Reading a minibinder's interface with a Trm112 family protein

The target, a Trm112 family protein from Xanthomonadales: MLNPQLLDILCCPTSKVPLRLLRADELAAVNHALAQQAGDGSTPPAWEAGLVTRDRRTLYRIDAGIPVLLVDAALAVADIARFPEA

The starting design, a 94-residue minibinder: DRDGRIRAINLLDYDRDRGRYRFFFEDYRGNRYDVRIRFPYDRRDGDYDIYRYGDWVVLAYYDRDGDDRYLVFVVYRADDDDYDNTAVLVIRVN

Backbone model:
Amino acid sequence: MLNPQLLDILCCPTSKVPLRLLRADELAAVNHALAQQAGDGSTPPAWEAGLVTRDRRTLYRIDAGIPVLLVDAALAVADIARFPEA
Amino acid sequence: DRDGRIRAINLLDYDRDRGRYRFFFEDYRGNRYDVRIRFPYDRRDGDYDIYRYGDWVVLAYYDRDGDDRYLVFVVYRADDDDYDNTAVLVIRVN
């Protein structure tokens, strides 16, 4: 499971903006968008948890308690329809 | 054929006062590399150390942006001229 102290110091690898855990409503919005955007007829796996930059621009999934802090795996909040307000 | 990307990178532990940092990364084959680095806080910004983990290189340095200071780890293949297989871990240290 994520150590809260580690989470406090993790930053986006491109922008250096600090990260925080997605709220349940934010995670639901991400998962809804992922289900809608399956272009090849397959549904990508739903995220179990996730992180967002504190400026609410960039998203990273958490797989089995491990943040996936890879630029190629990031999603833009702008691409997530109905992402909740702050 | 074996030009996989890094598929995971994450911080496991740190002790800023002792300058000790632990993280892991995984390559495309699922090999996990446990990285343990001493990088004292009094190092100058931009000074770097290089470490070797199999075919991978880990570069560590401090970077400053305004009042904030960051420790940056860059992981790349030792033989990769175009850096397609690069991952970066950034930690705020102040």

The site on the target includes helical residues Gln5, Leu6, Asp8, Ile9 and Asp72, a loop running from Leu10 through Cys11 and Pro13 to Lys16 and Pro18, and a loop from Ile66 to Leu70. The binder meets it mainly through strands 1 and 7, and strand 7 forms backbone hydrogen bonds with target Ile9 and Cys11.

Every structure and change in binding here is computed, and none is measured. Each trial makes its substitutions in the running best, which at first is the starting design.

Problem: Asn10Asp with Tyr70Phe: good idea or bad idea for binding?

Solution: Bad idea, by the prediction; binding drops. Binder Asn10, on strand 1, lies against target Pro67, and binder Tyr70, on strand 6, against target Cys11 and Lys16. The variant adds a charge and removes a hydroxyl, but it cannot be placed reliably on the target, so neither change can be singled out.

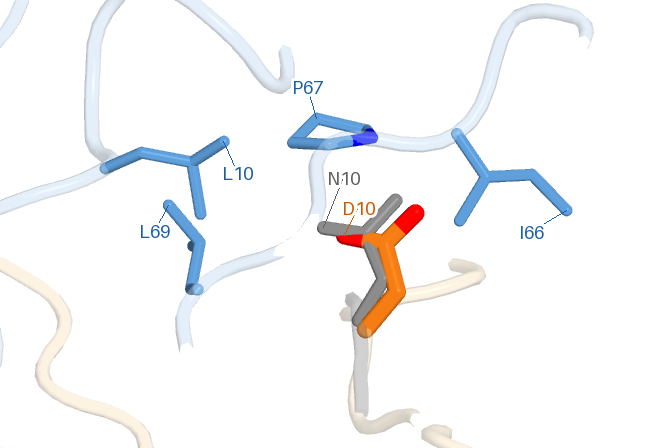
Asn10Asp near Leu10, Ile66, Pro67 and Leu69, with the old side chain grey, the new one orange and these target residues blue. In every panel, a dashed line is a polar contact in that particular model; the text counts only contacts that most of the models share.

Problem: Would Arg7Phe leave the binder holding the target any differently from the running best?

Solution: Yes, more weakly, as modelled. Binder Arg7, on strand 1, only grazes target Val68 and Leu70. An aromatic ring might seem suited to such greasy neighbours, yet the complex becomes uncertain, and those faint contacts do not explain why.

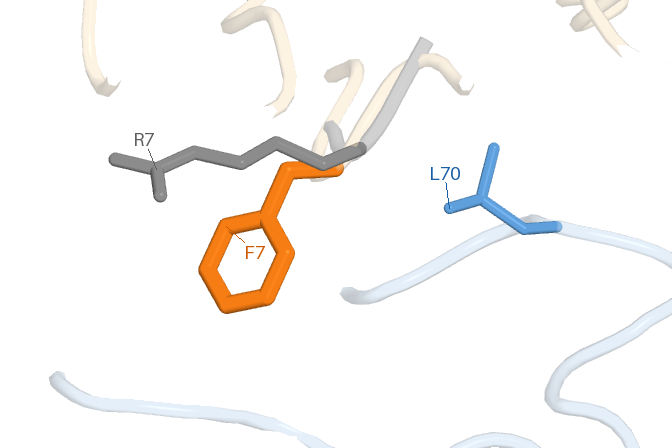
Arg7Phe near target Leu70.

Problem: Does Asp13Asn with Phe24Trp favour binding or disfavour it?

Solution: It is predicted to disfavour it. Binder Asp13 hardly reaches target Leu6, while binder Phe24, on strand 2, rests on target Ile66. No dependable arrangement emerges for the variant. The larger indole may fit poorly, though the lost charge could also matter.

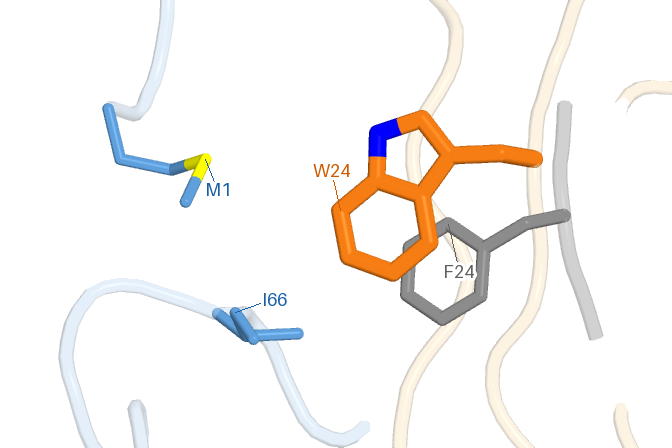
Phe24Trp near target Met1 and Ile66.

Problem: Would the Ala8Leu, Val88Lys variant be a stronger or a weaker candidate for binding?

Solution: Much stronger, the prediction says. On strand 1, binder Ala8 scarcely reaches target Leu70, whereas leucine extends to lie against both Val68 and Leu70. On strand 7, binder Val88 rests on target Pro13, and lysine instead donates a hydrogen bond to that residue's backbone. Either the added hydrophobic contact or the polar bond could help, and both substitutions enter the running best.

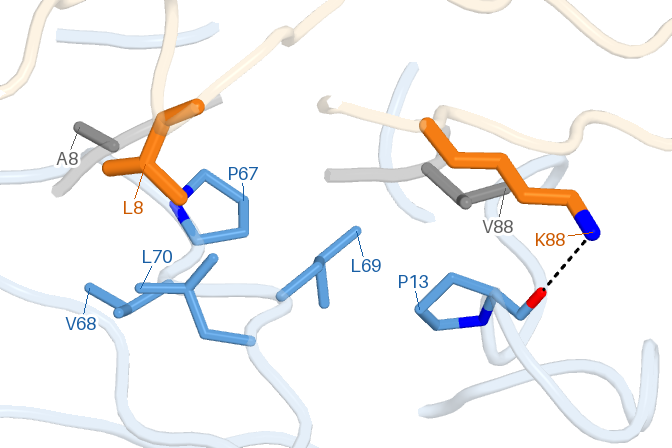
Ala8Leu and Val88Lys near target Pro13 and Pro67 to Leu70.

Problem: Leu8Ala with Asn10Asp: good idea or bad idea?

Solution: Bad idea; predicted binding drops sharply. Alanine gives up the side chain that covers target Val68 and Leu70. Aspartate brings a charge where binder Asn10 brushes target Leu2, Ile66 and Pro67, all nonpolar. Both are plausible costs, but the variant's position on the target is too uncertain to tell them apart.

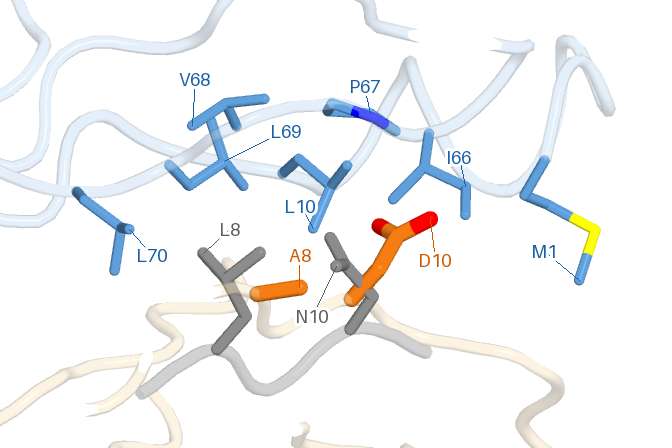
Asn10Asp and Leu8Ala near target Met1, Leu10 and Ile66 to Leu70.

Problem: Would Tyr14Phe make the binder hold the target any differently?

Solution: Yes, far more weakly in this prediction. Binder Tyr14, on strand 1, sits against Leu6 and Ile9 of the target helix. Phenylalanine, lacking only the hydroxyl, keeps both and adds target Gln5. The contacts do not account for the loss, and tyrosine stays in the running best.

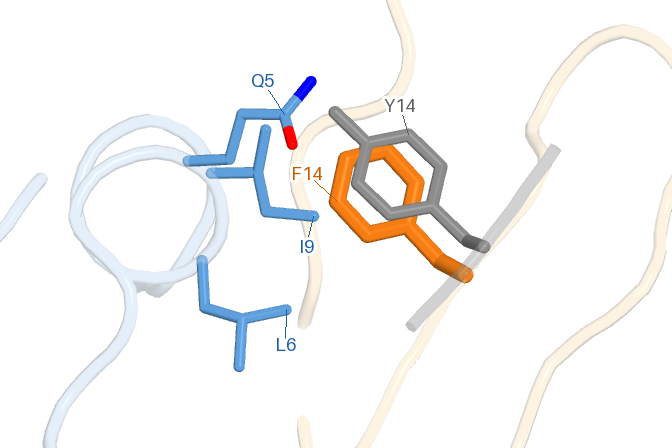
Tyr14Phe near target Gln5, Leu6 and Ile9.

Problem: Does Asn10Ala favour binding or disfavour it?

Solution: It disfavours it, as modelled. Binder Asn10 lightly touches target Leu2, Ile66 and Pro67, and alanine keeps only a faint touch on Ile66. A salt bridge appears between binder Arg5 and target Asp72, yet the design still falls behind. Asparagine may contribute more than its light contacts suggest.

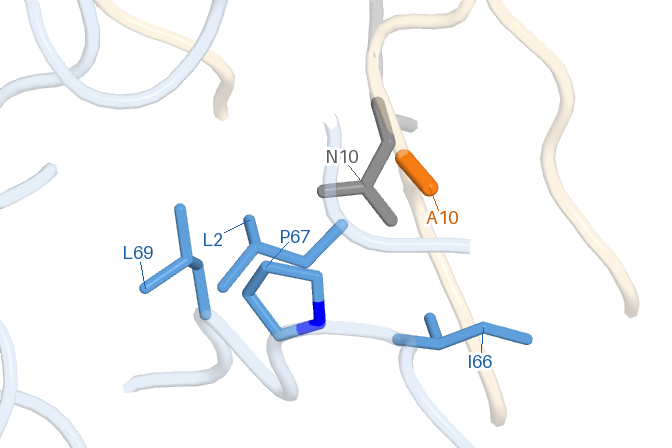
Asn10Ala near target Leu2, Ile66, Pro67 and Leu69.

Problem: Would the Asp65Glu, Ile91Leu variant be a stronger or a weaker candidate?

Solution: Much stronger, by the prediction. Binder Asp65, on strand 5, has no lasting contact with the target. Glutamate, one carbon longer, lies along target Lys16 and forms a salt bridge with it. On strand 7, binder Ile91 contacts target Ile9, while leucine, branching farther from the backbone, meets Leu10 too. Better reach probably helps, though the credit cannot be divided. Both substitutions are carried forward.

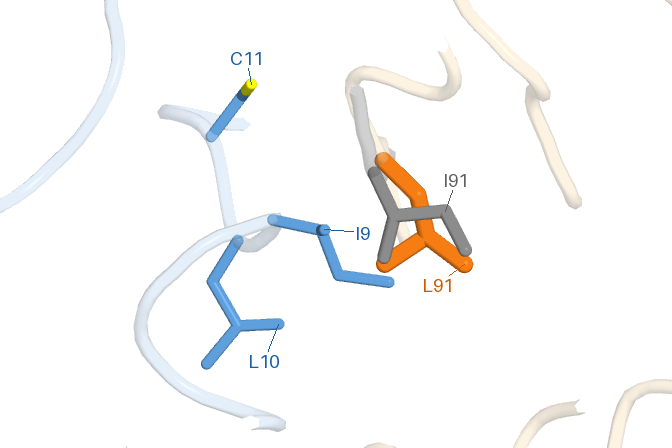
Ile91Leu near target Ile9, Leu10 and Cys11.

Problem: Leu12Met with Phe24Tyr: good idea or bad idea?

Solution: Neither, really; predicted binding holds steady. Binder residue 12 just grazes target Leu6 before and after, and residue 24 does the same with target Ile66. One side chain stays hydrophobic and the other aromatic, which may be why so little moves. The running best is unchanged.

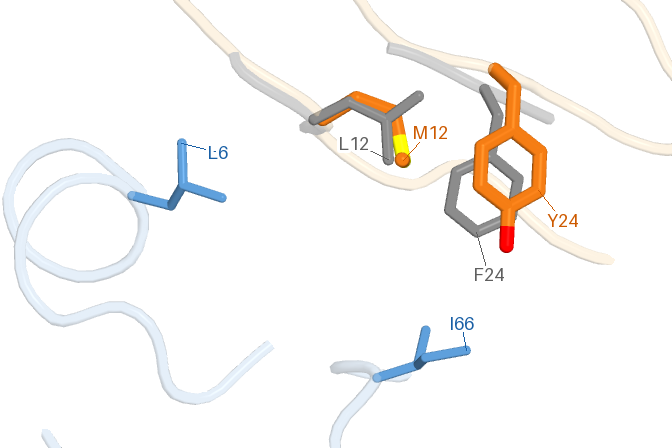
Phe24Tyr and Leu12Met near target Leu6 and Ile66.

Problem: Would Leu11Val leave the binder binding any differently?

Solution: Yes, far more weakly, as computed. Binder Leu11, on strand 1, nestles against target Leu6 and Ile9. The shorter valine keeps only Leu6, and binder Asn10 also loses its contact with target Ile66. Being hydrophobic is apparently not enough here; the side chain needs leucine's reach.

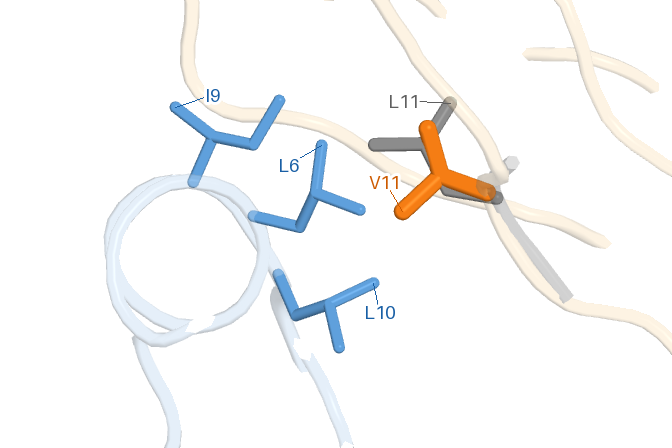
Leu11Val near target Leu6, Ile9 and Leu10.

Problem: With Glu65 and Leu91 now in the binder, does Tyr14Phe favour binding or disfavour it?

Solution: It is predicted to favour it, and Phe14 joins the running best. Here binder Tyr14 contacts target Leu6 and Ile9 and hydrogen bonds to the backbone of Gln5. Phenylalanine gives up that bond and lies against all three. These are the same contacts it made when it fared far worse, so they do not explain the reversal. The effect may depend on the rest of the binder, or reflect variability in the prediction.

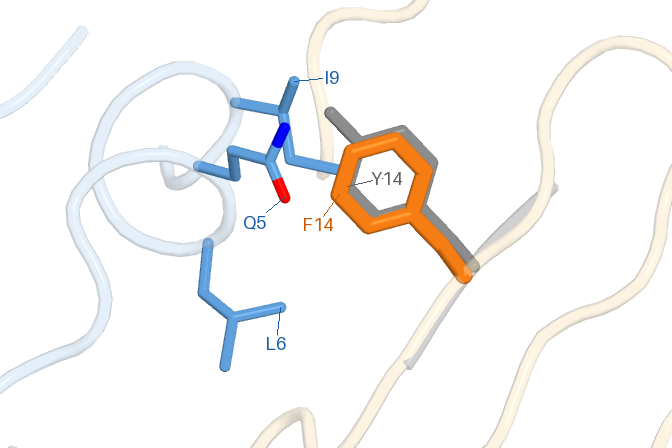
Tyr14Phe beside target Gln5, Leu6 and Ile9.

Problem: Would the Arg16Trp, Tyr70Trp variant be a stronger or a weaker candidate?

Solution: Weaker, the prediction suggests. In a binder loop, Trp16 settles on target Ile9, which arginine only brushed. Binder Trp70 keeps target Lys16 and hydrogen bonds to its backbone, but loses Cys11. Elsewhere binder Arg92 gains side-chain contact with target Ile9, while Glu65 stops lying along target Lys16 and Leu91 leaves target Leu10. The bulky rings may win contacts at the expense of more useful ones.

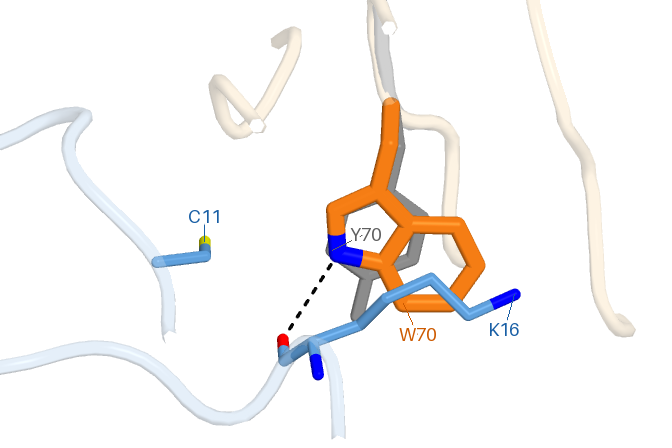
Tyr70Trp near target Cys11 and Lys16.

Problem: Phe14Lys: good idea or bad idea?

Solution: Bad idea; modelled affinity falls steeply. Lysine still reaches target Leu6 and Ile9 but loses Gln5, while binder Asn10 picks up target Pro67. A flexible, charged chain is probably a poor replacement for a broad ring on this largely hydrophobic helix face.

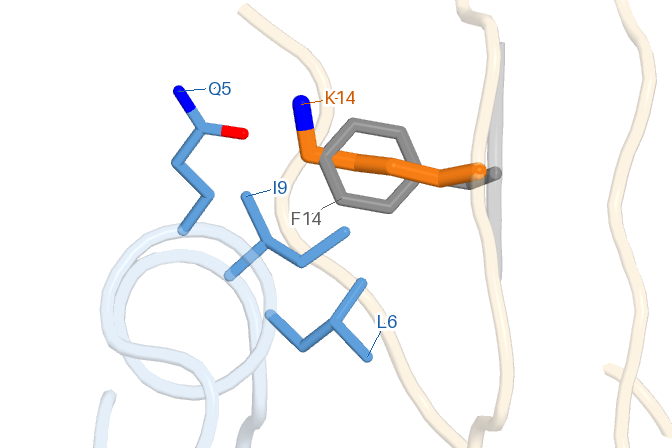
Phe14Lys near target Gln5, Leu6 and Ile9.

Problem: Would Lys88Arg change how the binder holds the target?

Solution: No, predicted binding is essentially the same. In the running best, binder Lys88 now only skims target Pro13 and Leu69. Arginine hydrogen bonds to the Pro13 backbone but also puts its positive charge close to target Lys16. The two effects may cancel, and lysine stays.

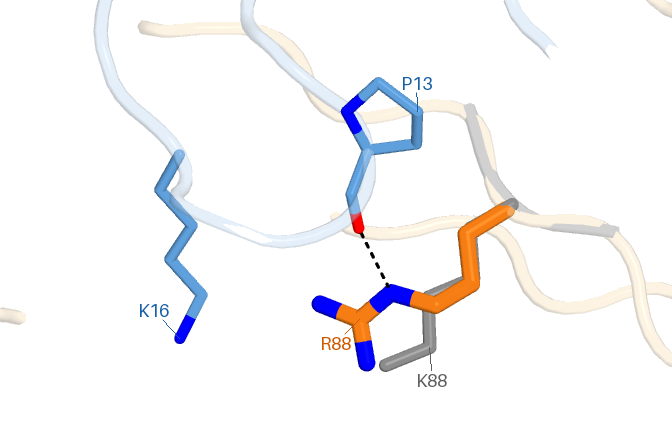
Lys88Arg near target Pro13 and Lys16.

Problem: Does Arg2Lys favour binding or disfavour it?

Solution: Neither, as modelled. Binder residue 2 sits in a loop and has no lasting target contact with either side chain. The charge is also preserved, so little change is expected. Arginine stays.

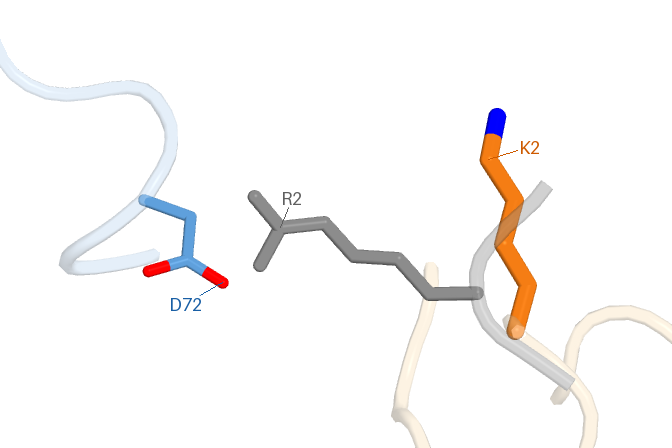
Arg2Lys, with target Asp72.

Problem: Would the Asn10Arg, Phe24Asp variant be a stronger or a weaker candidate?

Solution: Much weaker, by the prediction. Binder Asn10 and Phe24 both lie against target Ile66, and the variant has no well-defined placement. Charged groups are costly to bury against a hydrocarbon side chain, which is a likely reason, though either substitution could be responsible.

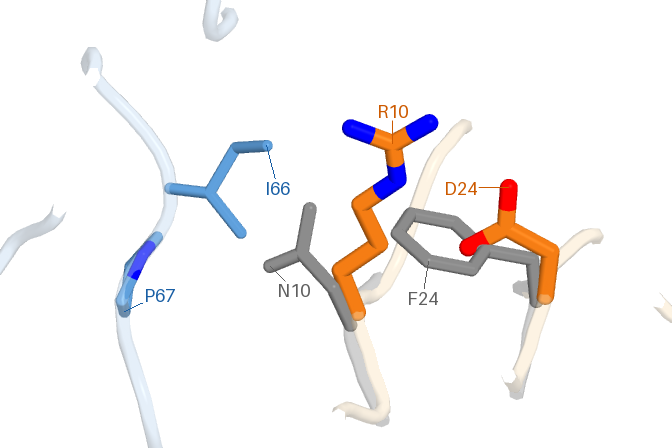
Asn10Arg and Phe24Asp near target Ile66 and Pro67.

Problem: Leu11Phe with Glu65Ile: good idea or bad idea?

Solution: Bad idea; predicted binding drops a long way. Binder Leu11 fits among target Leu6, Ile9 and Leu10, where a rigid ring may be too bulky. Isoleucine cannot make Glu65's salt bridge with target Lys16. The modelled complex is unreliable, so these explanations remain tentative.

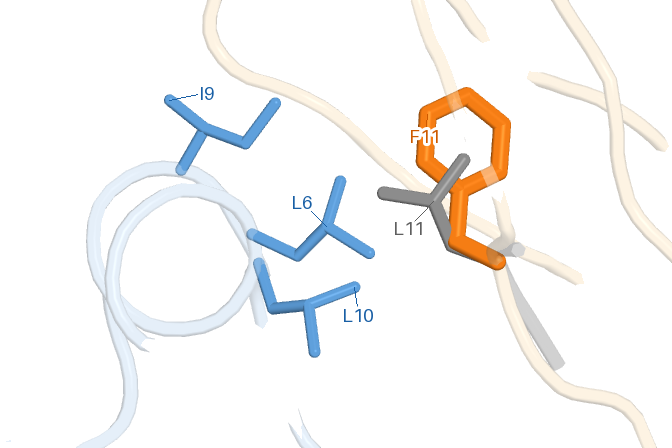
Leu11Phe near target Leu6, Ile9 and Leu10.

Problem: Would Arg2Lys with Phe24Leu leave the binder binding any differently?

Solution: Yes, more weakly, as computed. Binder residue 2 again stays clear of the target, while Leu24 loses the contact that phenylalanine makes with target Ile66. Because Arg2Lys alone made little difference in this same design, Phe24Leu is the likely cause. Leucine seems too short to bridge the gap.

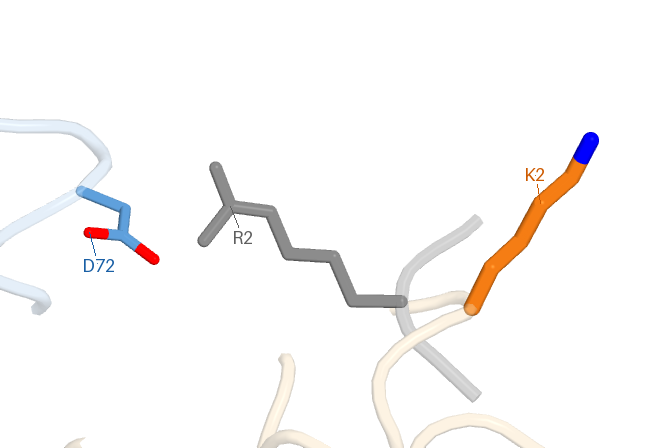
Arg2Lys, with target Asp72.

Problem: Does Leu12Ile with Arg92Ala favour binding or disfavour it?

Solution: The prediction is that it disfavours it. Binder residue 12 still only brushes target Leu6. Binder Ala92 keeps the backbone hydrogen bond to target Ile9, which needs no particular side chain, and Asn10 gains contact with target Pro67. The contacts offer no explanation for the decline.

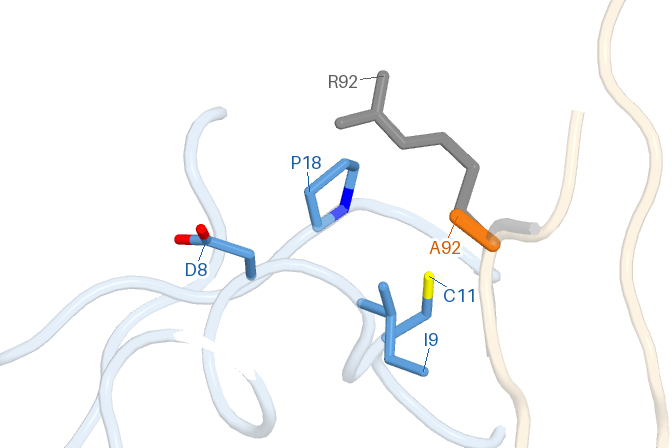
Arg92Ala near target Asp8, Ile9, Cys11 and Pro18.

The best design overall carries Ala8Leu, Tyr14Phe, Asp65Glu, Val88Lys and Ile91Leu. It is predicted to bind far better than the starting design, and its interface is modelled with confidence.

Its sequence: DRDGRIRLINLLDFDRDRGRYRFFFEDYRGNRYDVRIRFPYDRRDGDYDIYRYGDWVVLAYYDREGDDRYLVFVVYRADDDDYDNTAKLVLRVN

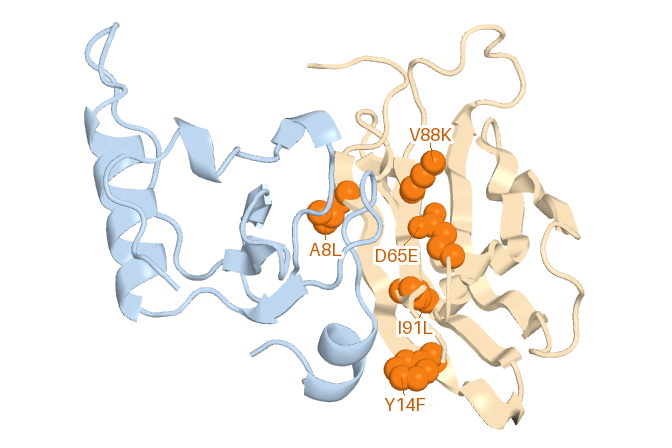
The whole final complex, with the target pale blue, the binder pale orange and side chains that differ from the start as orange spheres.

What, then, does this target want from a binder? The predictions favour a strand that pairs with its backbone, as binder Val90 and Arg92 do with target Cys11 and Ile9, surrounded by well-fitted hydrophobic side chains. Binder Leu11 and Leu91 cover target Ile9 and Leu10, and Leu11 also meets Leu6. An aromatic ring at binder position 14 suits the target helix, although the choice between phenylalanine and tyrosine is not consistent across designs.

At the target's Ile66 to Leu70 loop, the favoured binder has leucine at 8, asparagine at 10 and phenylalanine at 24, where tyrosine also seems tolerated. Around target Lys16 it has acidic Asp63 and Glu65 alongside Tyr70, and near target Pro13 either lysine or arginine serves at binder position 88. Leu8 and Lys88 arrived together, as did Glu65 and Leu91, so the support is for each pair.

The predictions argue against shortening binder residues 10, 11 or 24, and against lysine at 14 or phenylalanine at 7. More tentatively, since these changes came in pairs, they also discourage charges facing target Ile66 and Pro67, and larger rings at binder positions 11, 24 and 70.